# Side-chain requirements of a minibinder for an EthD domain

The site on this EthD domain-containing protein from Mycosphaerellaceae poses a mixed chemical problem. Its largely helical surface places lysines, an arginine and acidic groups among serines, prolines, a valine and a tyrosine, so a binder must cover nonpolar patches while accommodating nearby charges and hydroxyls. All structures and binding outcomes described here come from computation, not measurement.

Target sequence: MSDSRPNKPPQGLYKLTIHAYCRKDISEEQFHNHWTNSHAPKVSSFLRKYGIVGYTQYHTPSWIRKEMAEKLHTLGSFATDNVSDFDGYVELWMPDLRCYEEARKDPYYASVITPDEEEFFDFSRSKITVGWEEVYIDPRKDGEVDASVYGNGS

Starting 88-residue minibinder: MKEEKYKKVMKVVEKLEELIKEAEELLENGEDTEEIYKKLDDTKMKFIRLMDKYFEDLEDIYDEIMKKANPILARIKDFKKKYKALKQ

A model of the two together, with the target as the first chain:
Amino acid sequence: MSDSRPNKPPQGLYKLTIHAYCRKDISEEQFHNHWTNSHAPKVSSFLRKYGIVGYTQYHTPSWIRKEMAEKLHTLGSFATDNVSDFDGYVELWMPDLRCYEEARKDPYYASVITPDEEEFFDFSRSKITVGWEEVYIDPRKDGEVDASVYGNGS
Amino acid sequence: MKEEKYKKVMKVVEKLEELIKEAEELLENGEDTEEIYKKLDDTKMKFIRLMDKYFEDLEDIYDEIMKKANPILARIKDFKKKYKALKQ
Repeated sequence: MSDSRPNKPPQGLYKLTIHAYCRKDISEEQFHNHWTNSHAPKVSSFLRKYGIVGYTQYHTPSWIRKEMAEKLHTLGSFATDNVSDFDGYVELWMPDLRCYEEARKDPYYASVITPDEEEFFDFSRSKITVGWEEVYIDPRKDGEVDASVYGNGS
Repeated sequence: MKEEKYKKVMKVVEKLEELIKEAEELLENGEDTEEIYKKLDDTKMKFIRLMDKYFEDLEDIYDEIMKKANPILARIKDFKKKYKALKQ
């Protein structure tokens, strides 16, 4: 009985997250389109090379945040300022935090990834979190809409 | 084949080197760089998409490929920065 406070995640994967904010001089539509269509292709195989086993983009445009704030205010539980204001959220999964550290040292990051981020991403507001995820309901399985709803079952 | 995919990727790397050399010469001579800028960007994206497409096939030699490609990509970044400064 040695360690009651492990430094490692129980399932062997860390989750690193980055709050993403749109630059003031581009539209939200440009931000989200660039992120999906230009940025994602530049990072995906590169991140996998460094042992990153998950990469997702969580898109939170202002209209959906505004709708949520209005609904929560009506329910009386939260004020409008309890809804986070980031425009998106990057999620990375890795077995060792050094995976991300080593990726950042590769000149590819400075030559390709960072310049692309500067096209749409406001770094001055970004915040990073590190931790692990515990899954109790799996959205890839449990939250799926029945495929038969779309008229094909396979 | 791994060898054929490696050759395809390295052909694009060689093309990038030719284009960046031409781009740097045009810039040094004060000549128009708009056309070469577009060719560089298109060819860079081709390289990136091929690396993504062939990831599983080329993963074990990724470092060998990037050892050649990374210096070229850094030169392209520097060129693009100078290009944008001239457009202001």

Binder helix 2 lies along the target from Pro41 to Lys49, while helix 3 meets target Lys49 and the stretch from Asp106 to Glu119. Each mutant is built on and compared with the reference, the best design up to that point. Substitutions always refer to the binder.

## Mutant 1

With Phe55 to Tyr and Lys77 to Arg, the mutant underperforms the starting design by a wide margin in silico. On helix 2, Tyr55 retains the phenylalanine's packing against target Arg48 and Lys49 but loses Ser45. On helix 3, Arg77 still covers target Ser111 and Pro115 and adds a hydrogen bond to the Ala110 backbone. The tyrosine hydroxyl may disturb a close fit, though neither substitution is tested alone.

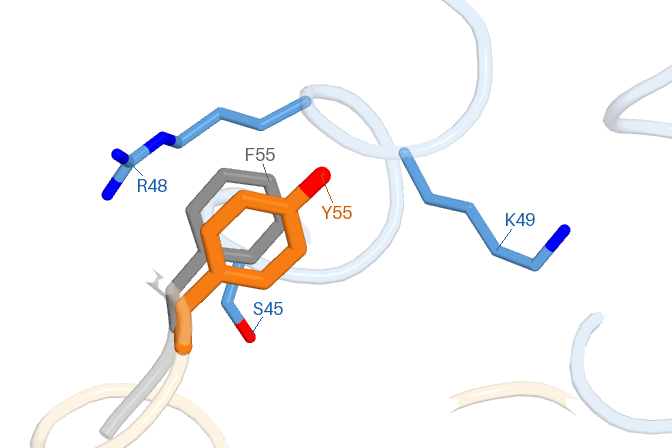
Phe55 to Tyr beside target Ser45, Arg48 and Lys49, with the old side chain gray, the new one orange and target residues blue. Dashes in these pictures mark polar contacts in a single prediction; the discussion ignores those that don't recur across predictions.

## Mutant 2

Met66 to His with Asn70 to Gln ranks far lower, and no reliable binding mode emerges. In the reference, both helix 3 residues lie against target Tyr108, and Asn70 also touches Pro107 and hydrogen-bonds to Asp106. Histidine may cover the ring less well than flexible methionine, and glutamine may overreach the aspartate.

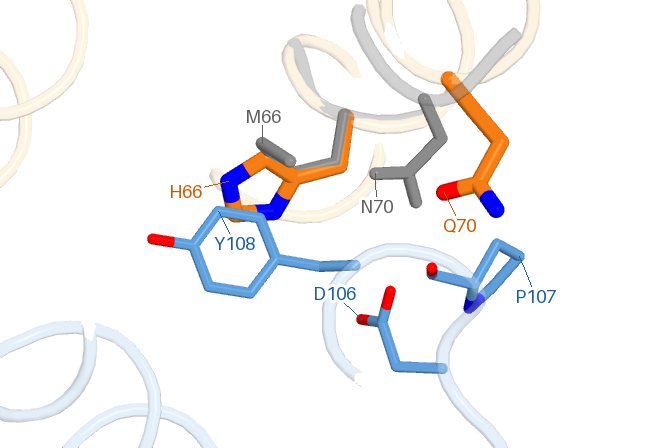
Met66 to His and Asn70 to Gln, overlaid on the reference pose near target Asp106, Pro107 and Tyr108.

## Mutant 3

Ile48 to Gln and Ala74 to Ile are together computed to be highly unfavorable, leaving the binder's placement uncertain. Ile48 on helix 2 rests against target Lys42, whose long hydrocarbon stem probably suits a nonpolar partner better than an amide. Ala74 on helix 3 only grazes target Ser111, where isoleucine might cause crowding.

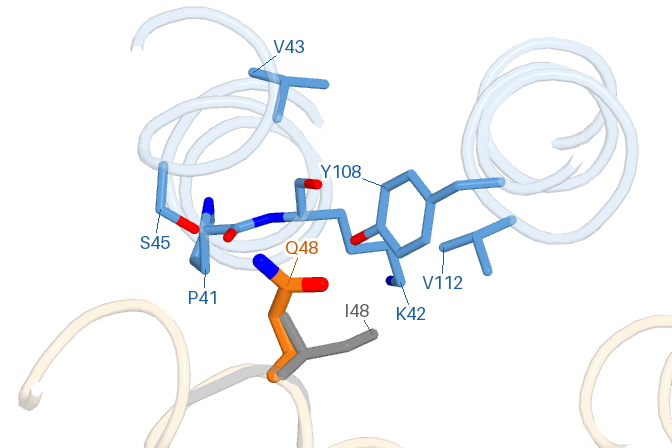
Ile48 to Gln, superimposed on the reference pose near target Pro41, Lys42 and Tyr108.

## Mutant 4

Combining Met51 to Ser with Phe55 to Trp is predicted to diminish binding sharply, and no dependable complex results. Met51 on helix 2 has only marginal contact with target Ser45. Tryptophan may be too broad for the space Phe55 fills against target Ser45, Arg48 and Lys49.

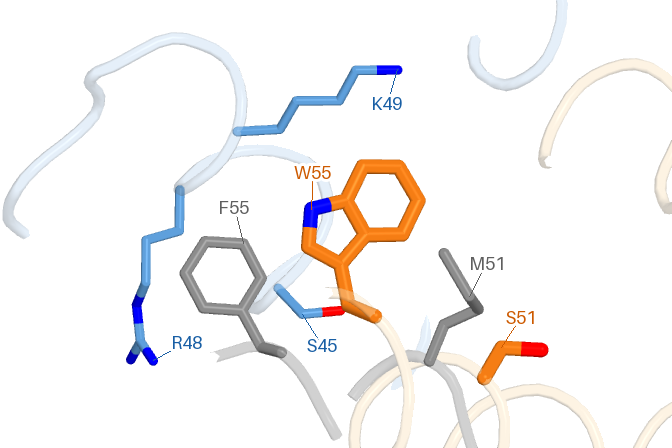
Met51 to Ser and Phe55 to Trp near target Ser45, Arg48 and Lys49.

## Mutant 5

Asp52 to Leu, paired with Phe55 to Tyr, ranks much lower and cannot be placed with confidence. Asp52 on helix 2 hydrogen-bonds to target Ser44 and the Ser45 backbone, which leucine's side chain cannot do. Tyr55 also appears in mutant 1, so either substitution could be responsible.

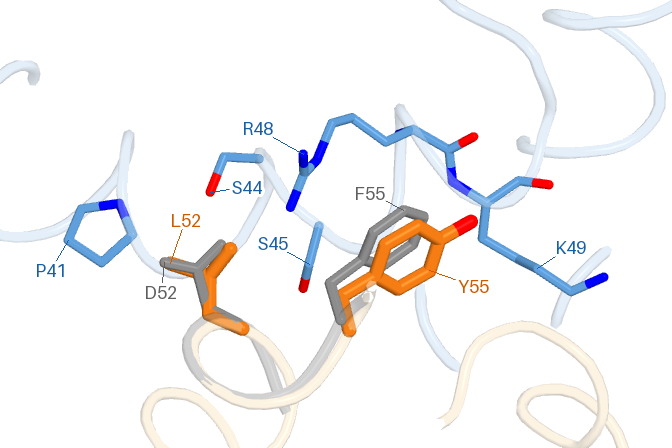
Asp52 to Leu and Phe55 to Tyr, overlaid on the reference pose near target Ser44, Ser45, Arg48 and Lys49.

## Mutant 6

Phe55 to His with Asp63 to Ser is predicted to be very harmful, and the binding geometry is unresolved. Histidine offers a smaller, more polar ring to the stems of target Arg48 and Lys49. Serine removes a helix 3 carboxylate that lightly touches that lysine, possibly weakening charge complementarity.

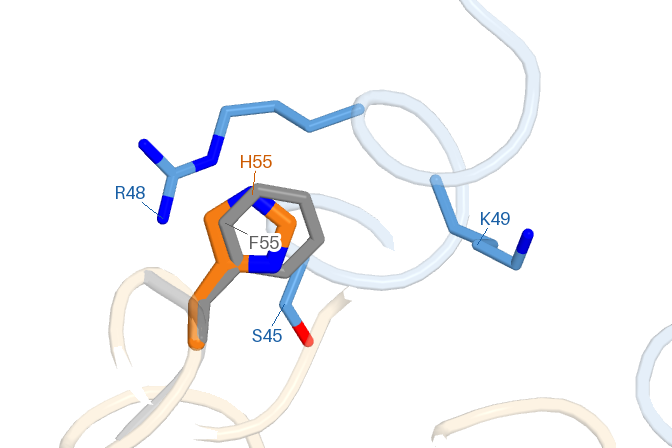
Phe55 to His, superimposed on the reference pose near target Ser45, Arg48 and Lys49.

## Mutant 7

Glu56 to Asp and Asp78 to Ile are jointly predicted to be harmless, ranking about level with the reference. The shorter acid on helix 2 preserves the salt bridge to target Arg48, and position 78 on helix 3 has no persistent target contact in either form. Binder Lys77 gains a hydrogen bond to the target Ala110 backbone. The starting design remains the reference.

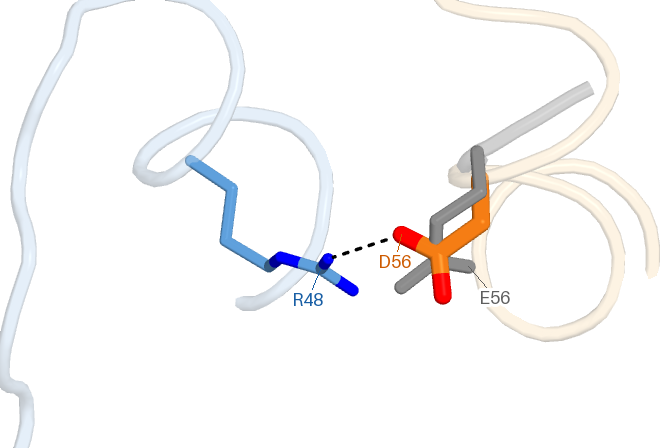
Glu56 to Asp beside target Arg48.

## Mutant 8

Lys44 to Gln with Glu56 to Asp outperforms the reference in silico and replaces it. Asp56 again pairs with target Arg48. On helix 2, Gln44 brushes target Val112, whereas the lysine has no lasting contact. Removing a positive charge near this lysine-bearing surface may help, but so light a contact does not establish the cause.

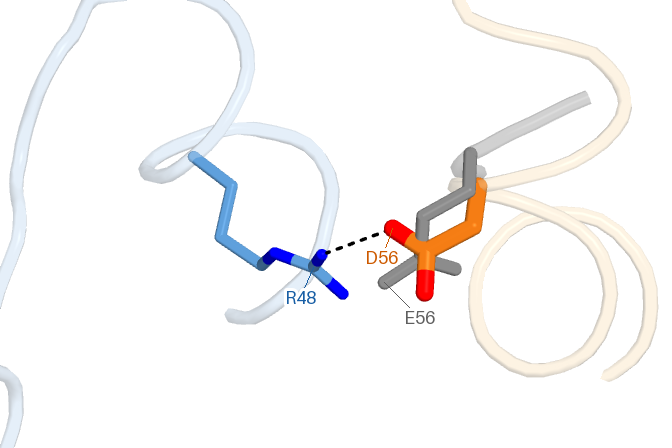
Glu56 to Asp and its target partner Arg48.

## Mutant 9

Met1 to Ser plus Ile48 to Val is predicted to boost binding, and both substitutions are carried forward. The terminal residue stays clear of the target, while Val48 packs against target Pro41 and Lys42 as isoleucine does. Binder Tyr62 gains contact with target Ser45, and binder Asp52 trades its hydrogen bond to the Ser45 backbone for one to Ser44. The smaller valine may let the helices settle differently, although its effect is not isolated.

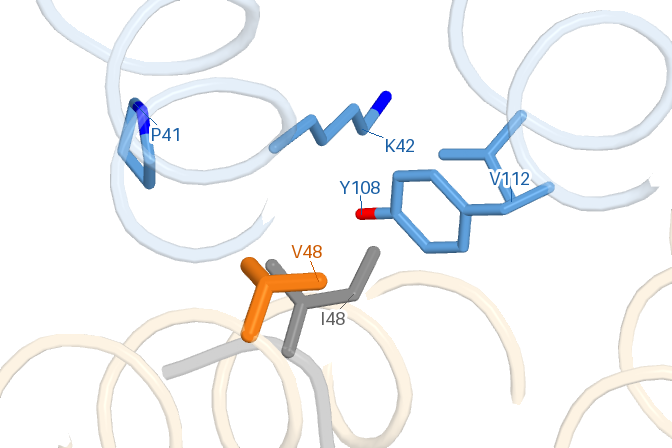
Ile48 to Val among target Pro41, Lys42, Tyr108 and Val112.

## Mutant 10

The mutant carrying Asp52 to Met and Lys77 to Val ranks far lower and lacks a credible docked arrangement. Methionine cannot reproduce the aspartate's hydrogen bond to target Ser44. Valine is probably too short to span target Ser111 and Pro115 as the lysine does.

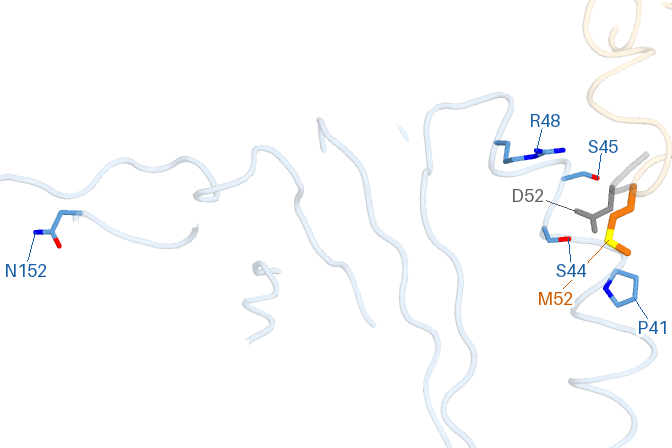
Asp52 to Met near target Pro41, Ser44, Ser45 and Arg48.

## Mutant 11

Met51 to Thr with Asn70 to Leu is computed to be strongly unfavorable. Thr51, like methionine, only skims target Ser45. Leu70 packs against target Pro107 and Tyr108 but forfeits the hydrogen bond to Asp106, which added packing may not repay. Elsewhere, binder Tyr62 loses target Ser45, and binder Asp52 regains its bond to that serine's backbone.

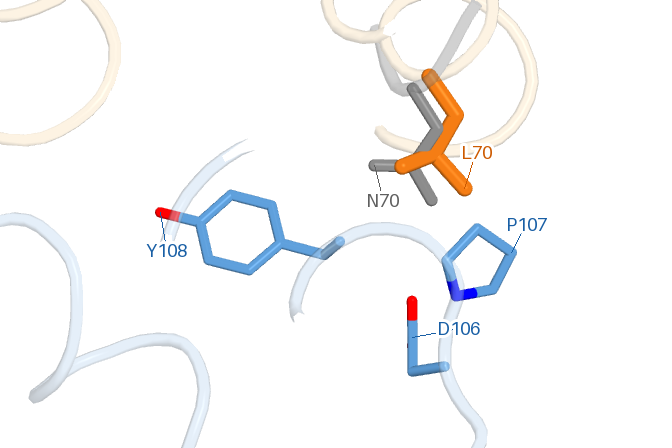
Asn70 to Leu beside target Asp106, Pro107 and Tyr108.

## Mutant 12

Asp52 to Gln and Asp56 to Trp together underperform badly in silico, with no trustworthy model of the complex. Tryptophan cannot form the salt bridge to target Arg48. Glutamine can hydrogen-bond, but may be too long for the spot that Asp52 occupies beside target Ser44.

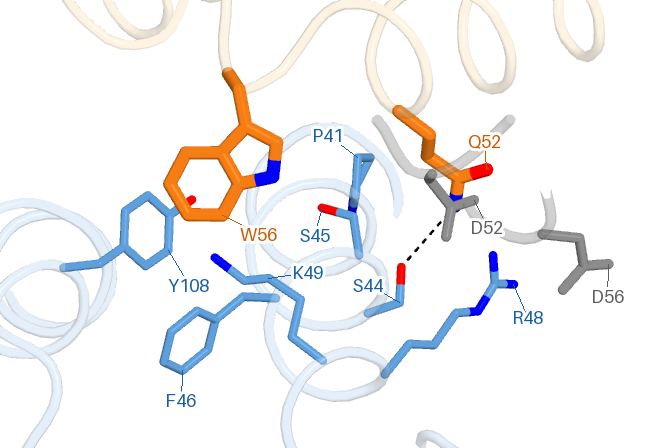
Asp52 to Gln and Asp56 to Trp near target Ser44, Ser45, Arg48 and Lys49.

## Mutant 13

Arg49 to Leu with Asn70 to Glu is predicted to diminish binding greatly. On helix 2, Leu49 keeps contact with target Pro41 but loses the arginine's hydrogen bond to the Asn37 backbone. Glu70 leaves target Asp106 and Tyr108 for packing against Pro107 and a hydrogen bond to Ser111, perhaps repelled by the aspartate.

The disturbance spreads: binder Met45 loses target Lys42, binder Tyr62 loses target Ser45, and binder Asp52 exchanges target Ser44 for the Ser45 backbone and a salt bridge to Arg48.

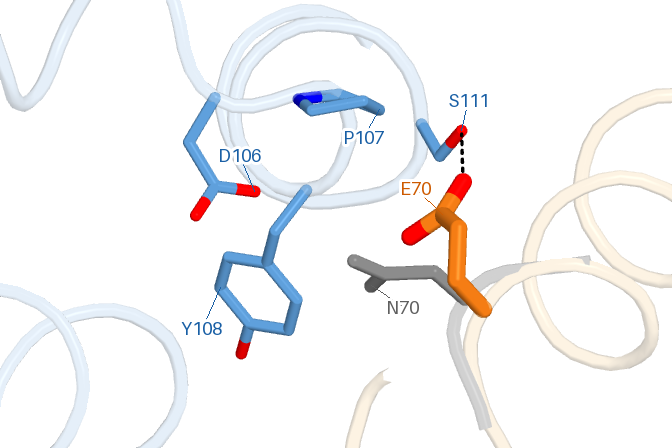
Asn70 to Glu among target Asp106, Pro107, Tyr108 and Ser111.

## Mutant 14

Asp52 to Asn with Lys80 to Ala is predicted to be helpful, and this mutant becomes the reference. In place of the aspartate's bond to target Ser44, Asn52 hydrogen-bonds to Ser45 and to the backbones of Pro41 and Ser45. Its amide is similar in size but can donate as well as accept, which plausibly explains the gain. Position 80 on helix 3 has no stable target contact before or after, though an indirect contribution remains possible.

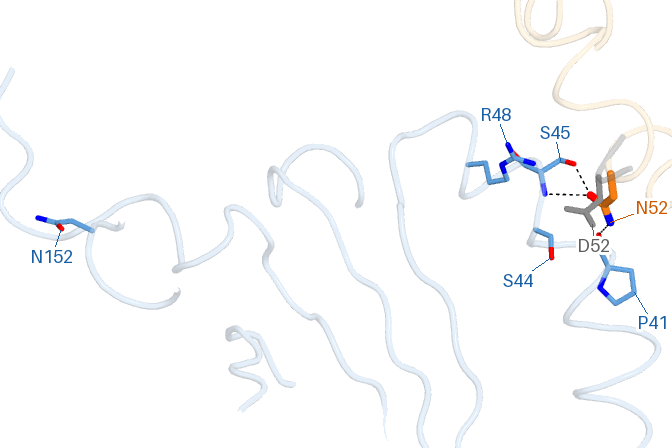
Asp52 to Asn near target Pro41, Ser44 and Ser45.

## Mutant 15

Gln44 to Phe and Tyr62 to Arg rank much lower together, and the binder's position becomes uncertain. Tyr62 on helix 3 covers target Ser45 and Lys49, so arginine would put like charges close together. Phenylalanine adds bulk where Gln44 only brushes target Lys42 and Val112.

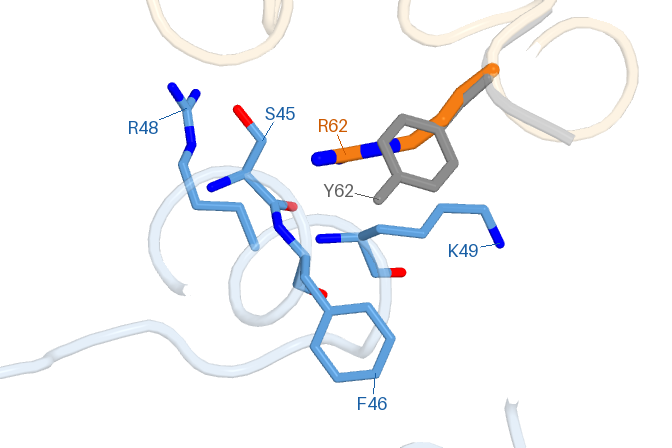
Tyr62 to Arg, overlaid on the reference pose near target Ser45, Arg48 and Lys49.

## Mutant 16

Introducing Asn52 to Phe and Asn70 to Tyr is predicted to be severely harmful, yielding no convincing complex. Large rings replace the compact amides that bond to target Pro41 and Ser45 from helix 2 and to target Asp106 from helix 3. Crowding and lost hydrogen bonds are both plausible causes.

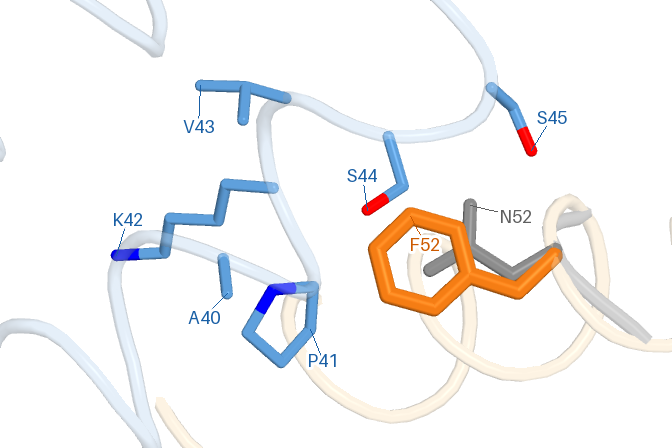
Asn52 to Phe, superimposed on the reference pose near target Pro41, Lys42, Ser44 and Ser45.

## Mutant 17

Val48 to Leu with Arg49 to Tyr underperforms markedly in silico and finds no well-defined placement. Leucine branches farther from the backbone than valine or isoleucine and may fit target Pro41 and Lys42 less well. Tyrosine is unlikely to reproduce the arginine's bond to the target Asn37 backbone.

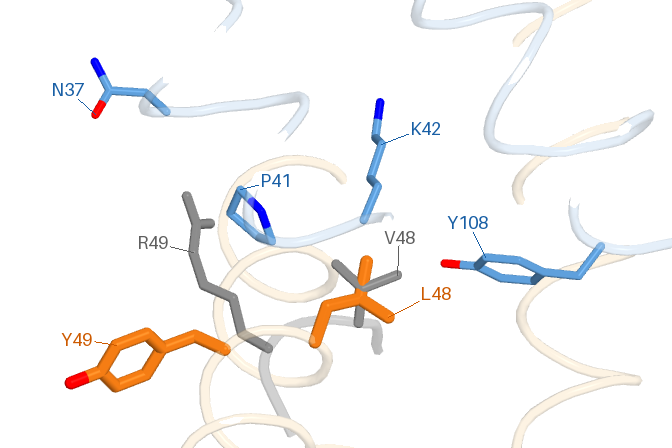
Val48 to Leu and Arg49 to Tyr near target Asn37, Pro41 and Lys42.

## The resulting design

Mutant 14 is the best design overall, ranking far higher than the start with a confidently predicted interface. It carries Met1 to Ser, Lys44 to Gln, Ile48 to Val, Asp52 to Asn, Glu56 to Asp and Lys80 to Ala.

Final sequence: SKEEKYKKVMKVVEKLEELIKEAEELLENGEDTEEIYKKLDDTQMKFVRLMNKYFDDLEDIYDEIMKKANPILARIKDFAKKYKALKQ

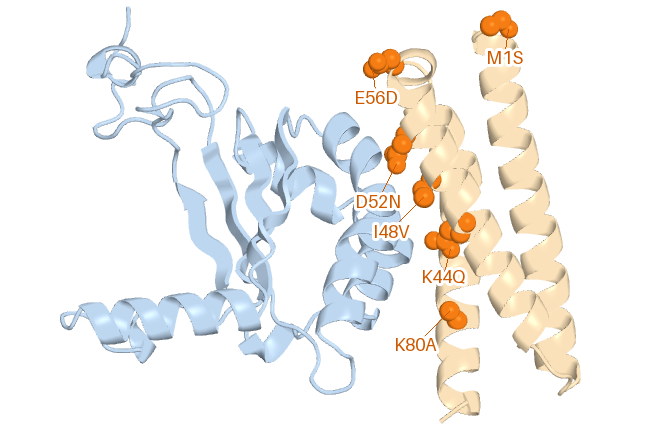
The final complex, with the target pale blue, the binder pale orange and side chains that differ from the start as orange spheres.

## What the predictions favor

Because substitutions come in pairs, preferences at single positions are inferences. On binder helix 2, the predictions favor nonpolar Met45 against target Ser38, Pro41 and Lys42, with a compact, β-branched residue such as Val48 beside it. Binder Arg49 reaches the target Asn37 backbone, and position 52 suits a short polar side chain, preferably Asn, bonding to target Pro41 and Ser45. Position 55 favors phenylalanine against target Ser45, Arg48 and Lys49, and position 56 an acid of either length for target Arg48.

On helix 3, the favored design surrounds target Lys49 with Tyr62 packing and an Asp63 salt bridge. Binder Met66, Asn70 and Leu73 cover target Tyr108, with Asn70 also bonding to Asp106. Binder Lys77 lies across target Ser111 and Pro115, and binder Lys84 pairs with target Glu119.

The predictions argue against longer or nonpolar side chains at binder positions 52 and 70, other aromatic rings at 55, and losing the arginine at 49 or the acid at 56. A positive charge at 62, facing target Lys49, also appears best avoided.